Nanobody variants against a Sordariomycetes Ser/Thr protein phosphatase

The target was a Ser/Thr protein phosphatase from Sordariomycetes.

Target sequence: MDLTPTRVISHLLRHHGIPMVVAGELVLNYYNVPRVCHDIEICVPQSCSLEAARLLCSTSLFEPCQLDQQALDNYTEYKRGLPRVRTTDWVNPPQAAVILPASLYGLDPIEKVLVPPVSGPNIHMSKELAHLERRDMTSLPLPRLAPFLRGLAQRYLDSQDDMAMIAVEQLVDGLNLDEAWVQRNLAGSSPALFALVMKQVANKASRIDYVSDNKVTCFIGHQAEADAVRLIPGFE

Starting nanobody: EVQLVESGGGLVQAGGSLGLSCSASGLTSEILMVGWYRQAPGKQREFVARIRRNGDTRYADTVKGRFTISRDNAKNTVYLQMNSLKPEDTAVYYCSSILPGMESYWGQGTLVTVSS

All structures and binding changes here were computed, not measured, and reflect how a predictive model scored each variant's interface.

1. M33Y/M102D scored far below the starting design, which remained the template. In the template, binder M33 in CDR1 lay against target N74 and D162, and binder M102 in CDR3 against target R35 and M163. The variant could not be placed reliably, so it had no contacts to compare. A rigid ring at 33 may have fitted poorly, or a carboxylate at 102 may have been costly to bury beside target M163, but the pair did not separate these possibilities.

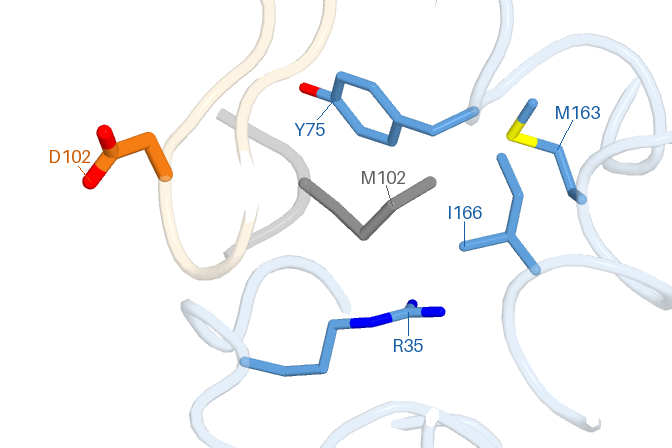
M102D laid onto the template's pose, with the old side chain in gray, the new one in orange, and target R35, Y75, M163 and I166 in blue. Throughout, dashed lines are the polar contacts of just the one model drawn; the text counts only contacts that most of the models share.

2. M102G scored far above the template and replaced it. Glycine only grazed target R35 and M163, where the methionine had rested, while binder M33 gained a contact with target I166. Since giving up packing helped, the methionine had probably been in the way. Glycine takes the least room and allows backbone angles that other residues resist, either of which could have let CDR3 settle better.

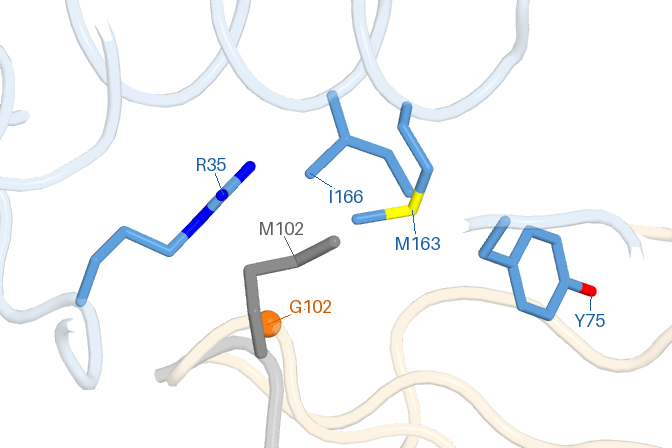
M102G, with target R35, Y75, M163 and I166.

3. R53S/P100L scored above the template, and both edits were carried forward. Binder R53 in CDR2 had hydrogen-bonded to the backbone of target R207 and leaned against that residue, bringing like charges together; serine made no lasting contact. In CDR3, L100 kept the proline's backbone hydrogen bond to target Q170 and reached target F219, a contact present at the start but missing after M102G. Binder R52 also gained packing against target I166, and the backbone of binder G102 bonded to target Y75. Relief of repulsion and better hydrophobic contact were both plausible contributors.

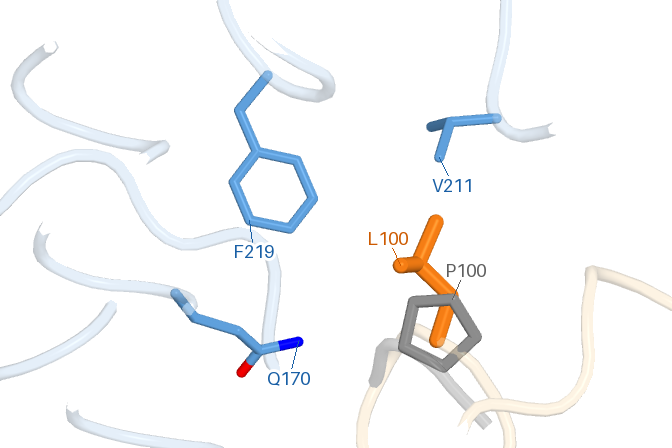
P100L, with target Q170, V211 and F219.

4. With E30I/I98Y, the variant scored far below the template. Binder E30 in CDR1 had only brushed target Y210, whereas isoleucine lay against target D209 and V211. In CDR3, I98 had sat against target N74 and M163; tyrosine hydrogen-bonded to target R35 and met target Y75, M163 and I166. Binder M33 and Y37 picked up contacts too, but binder R52 lost target I166, and binder G102 lost its bond to target Y75. The larger ring may have displaced better interactions than it made, although E30I could have shared the blame.

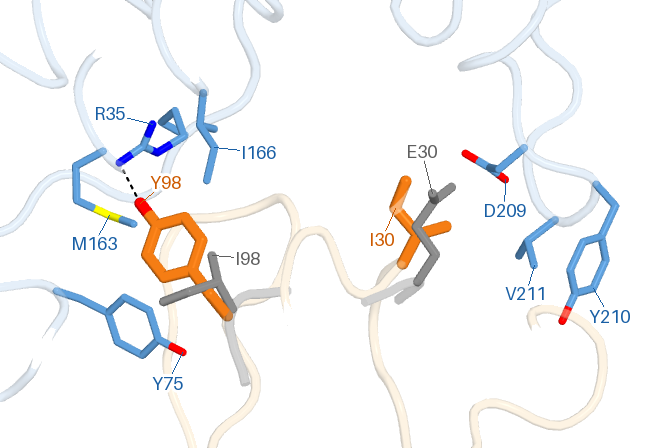
E30I and I98Y, with target R35, Y75, M163, I166, D209, Y210 and V211.

5. L32I scored about level with the template and was not kept. Leucine and isoleucine at this CDR1 position both rested against target I166. The two are equal in size and similarly hydrophobic, and the contact appeared indifferent to where the side chain branched.

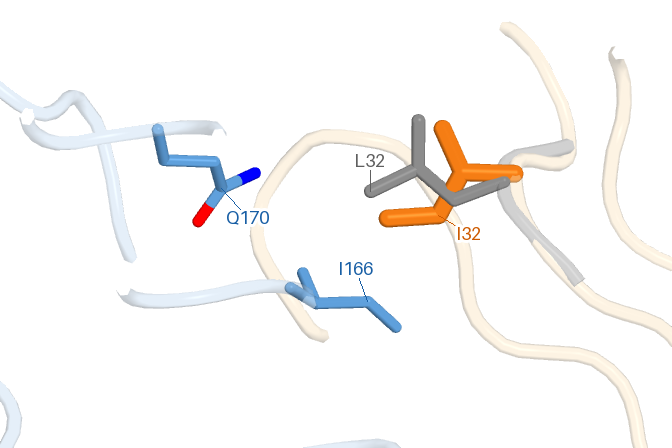
L32I, with target I166 and Q170.

6. M33I/R58Q scored far below the template. Binder M33 had covered target D162 and I166, while binder R58 in CDR2 had formed a salt bridge with D162 and lain along target Q160, bonding to its backbone. No dependable arrangement emerged for the variant. Glutamine cannot replace arginine's charge, and isoleucine is shorter and stiffer than methionine, so either edit could have loosened the predicted hold around target D162.

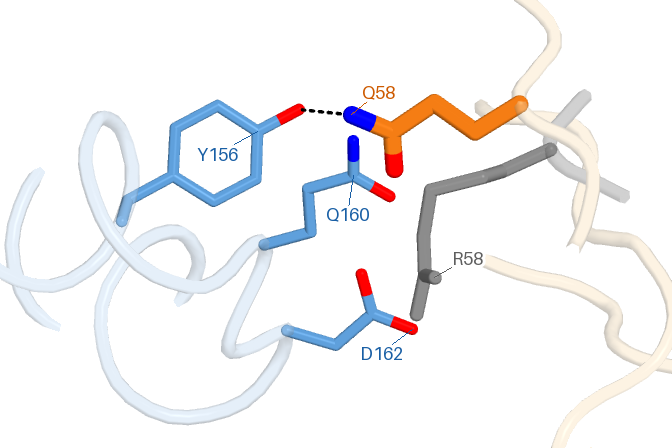
R58Q, with target Y156, Q160 and D162.

7. L100I scored on a par with the template, which kept its leucine. Isoleucine preserved both the backbone hydrogen bond to target Q170 and the contact with target F219, although binder M33 slipped off target I166. Either aliphatic side chain seemed an adequate partner for the phenyl ring.

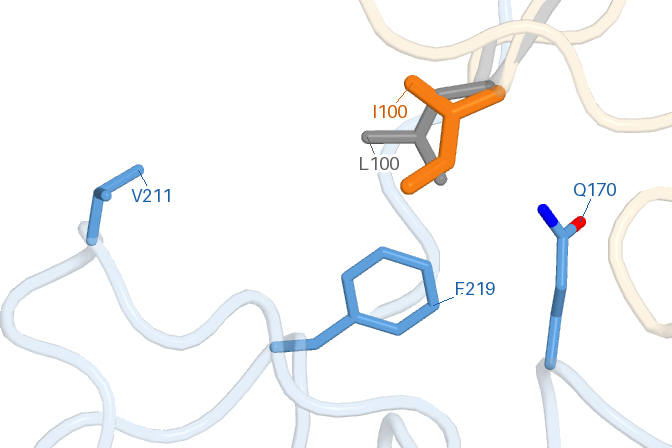
L100I, with target Q170, V211 and F219.

8. The E30M/R52H variant scored far below the template. Binder residue 30 exchanged a glancing contact with target Y210 for packing against target R207. Binder R52 in CDR2 had done double duty, lying across target I166 and forming a salt bridge with target E169; histidine kept only a hydrogen bond to E169. The nanobody shifted, with binder R50 reaching target Y156, binder D56 pairing with target K199, and binder I98 trading target N74 for I166. A shorter, mostly neutral histidine was probably a poor substitute for arginine, but neither edit was tried alone.

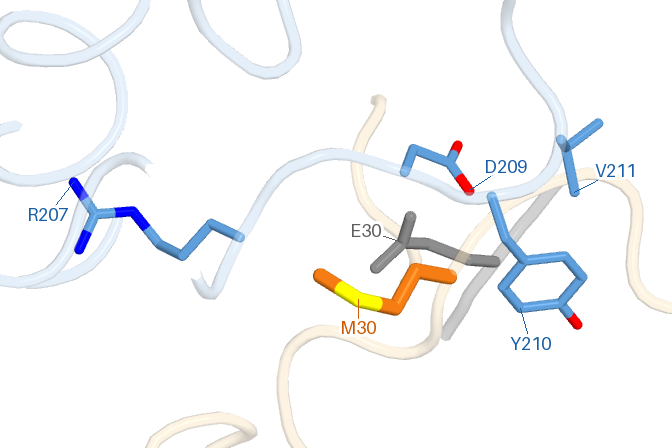
E30M, with target R207, D209, Y210 and V211.

9. G102Q scored far below the template. The glycine backbone had hydrogen-bonded to target Y75, and with glutamine the model found no convincing placement for the nanobody. This supported the idea that CDR3 needed room or flexibility here. Size was unlikely to be the whole explanation, because the starting design had docked with a similarly sized methionine; burying a polar amide may have added a further cost.

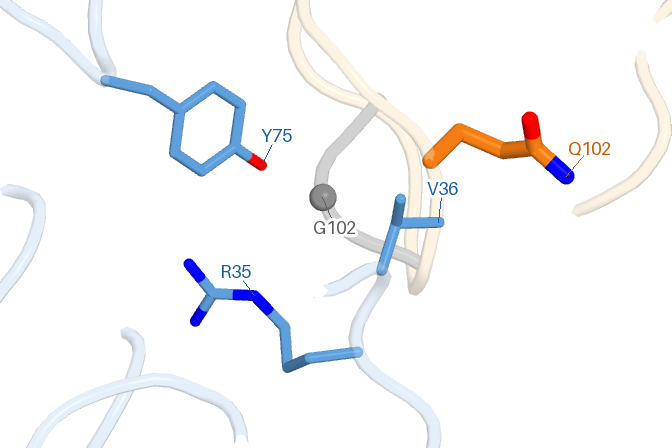
G102Q, with target R35, V36 and Y75.

10. Together, L100Y/G102E scored far below the template. Binder L100 had engaged target Q170 and F219, and binder G102 target Y75, but the new complex was too uncertain to interpret. Given the glutamine result, glutamate at 102 could have been enough to explain the drop, despite the positive charge of target R35 nearby. Whether position 100 could accept tyrosine remained open.

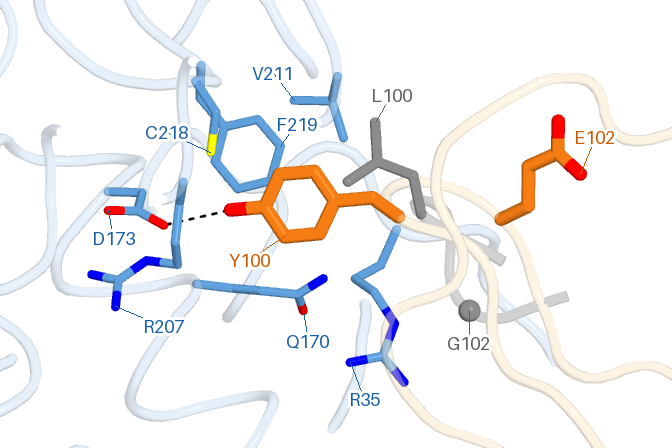
L100Y and G102E, with target R35, Q170, D173, R207, V211, C218 and F219.

11. L32I/V34T scored above the template and became the new one. Binder I32 met target I166 just as leucine had, and neither valine nor threonine at CDR1 position 34 made steady contact with the target. Binder Y37, in the framework, gained target L72, while binder R58 lost its bond to the backbone of target Q160 and binder S104 left target Y75. Because L32I alone had been neutral on the same template, the gain pointed to V34T, by itself or in concert with I32. The effect was presumably indirect, as the contacts did not clearly explain it.

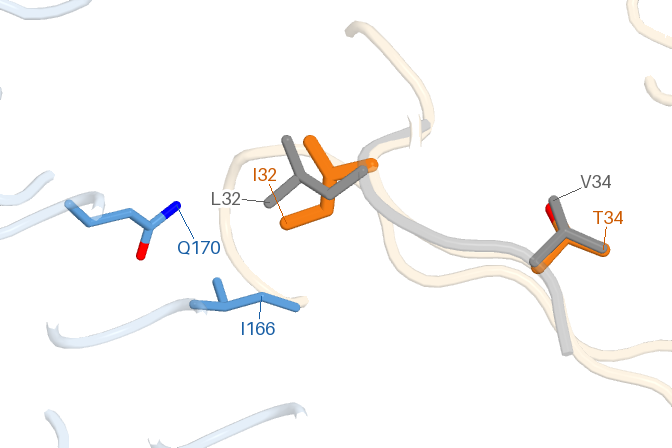
L32I and V34T, with target I166 and Q170.

12. M33S/R52F scored far below the template. Binder M33 and R52 had both lain against target I166, with the methionine also touching target D162 and the arginine pairing with target E169. The prediction gave no trustworthy complex. Serine offers little nonpolar surface and phenylalanine cannot form a salt bridge, so either could have undermined the fit to this target helix.

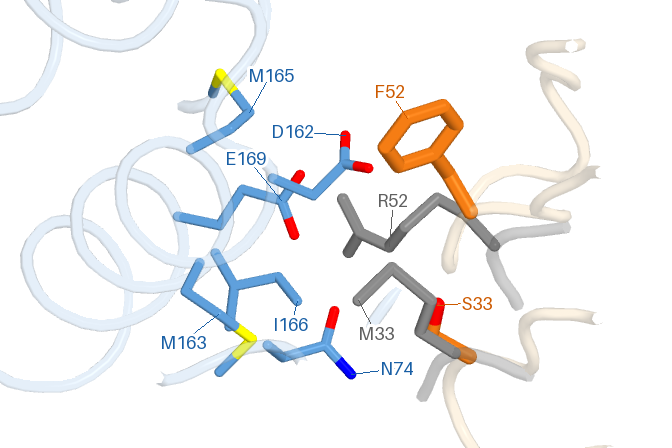
M33S and R52F laid onto the template's pose, with target N74, D162, M163, M165, I166 and E169.

13. The single edit S96L scored far below the template. Serine at the base of CDR3 had made no persistent target contact, and leucine only skimmed target D73. The losses lay elsewhere: binder framework residues Y37 and R45 both came away from target L72, and binder R52 from target I166. The added bulk may have disturbed neighbouring side chains or the seating of the loop.

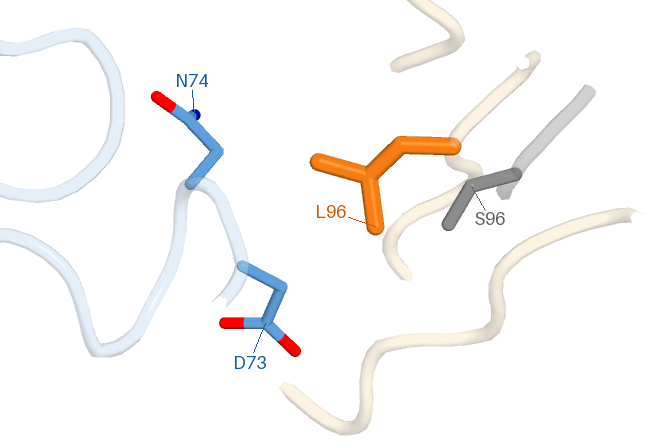
S96L, with target D73 and N74.

14. I32L/R50M scored far below the template. Binder residue 32 stayed against target I166. Binder R50 in CDR2 had pressed against target D162 and formed a salt bridge with it, whereas methionine hardly reached it. The nanobody moved: binder Y37 and R45 left target L72 and binder R52 left target I166, while binder M33 met target Y75 and binder Y37 engaged target N74 and Y75. The lost salt bridge was the likelier cause, since leucine and isoleucine at 32 had been interchangeable, though that comparison preceded V34T.

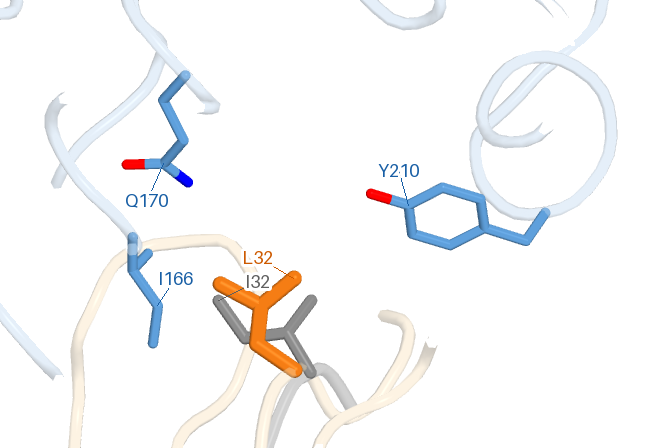
I32L, with target I166, Q170 and Y210.

The best design was variant 11, carrying L32I/V34T/R53S/P100L/M102G relative to the start. It scored far above the starting nanobody, and its interface was predicted with confidence.

Final sequence: EVQLVESGGGLVQAGGSLGLSCSASGLTSEIIMTGWYRQAPGKQREFVARIRSNGDTRYADTVKGRFTISRDNAKNTVYLQMNSLKPEDTAVYYCSSILLGGESYWGQGTLVTVSS

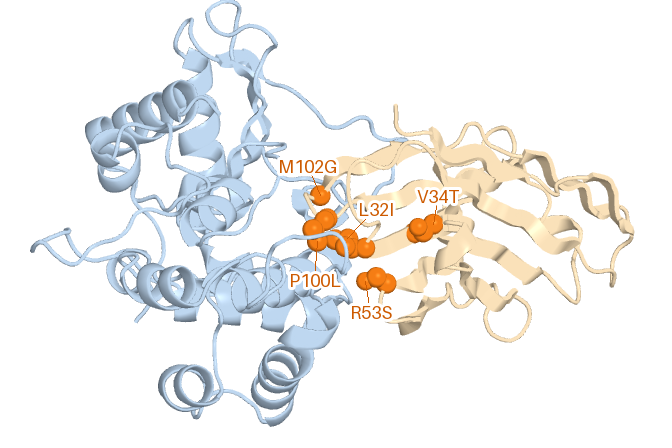
The whole final complex, with the target in pale blue, the binder in pale orange and the side chains that differ from the start as orange spheres.

The predictions favored a binder that matched both the acidic and the nonpolar parts of the target helix spanning D162 to Q170. Binder R50 and R58 paired with target D162, and binder R52 with target E169. Hydrophobic binder residues filled in around them: I32 and M33 against target I166, and I98 against target M163 and N74. In CDR3, the model preferred glycine at 102 and accepted leucine or isoleucine at 100 beside target F219, with the backbone of binder residues 100 to 102 bonding to target Q170, R35, V36 and Y75. Binder Y37 and R45 covered target L72. Away from direct contact, the predictions favored threonine at binder position 34, alongside I32, and serine over leucine at 96; serine at 53 avoided a like charge near target R207, though its benefit was never isolated.

The clearest things to avoid, for predicted binding, were a long polar side chain at binder position 102 and bulk at 96. Acidic residues at 102 and replacements of binder M33, R50, R52, R58 or I98 also scored poorly, but always with a second edit, so the case for keeping each of those residues rested partly on its modelled contacts.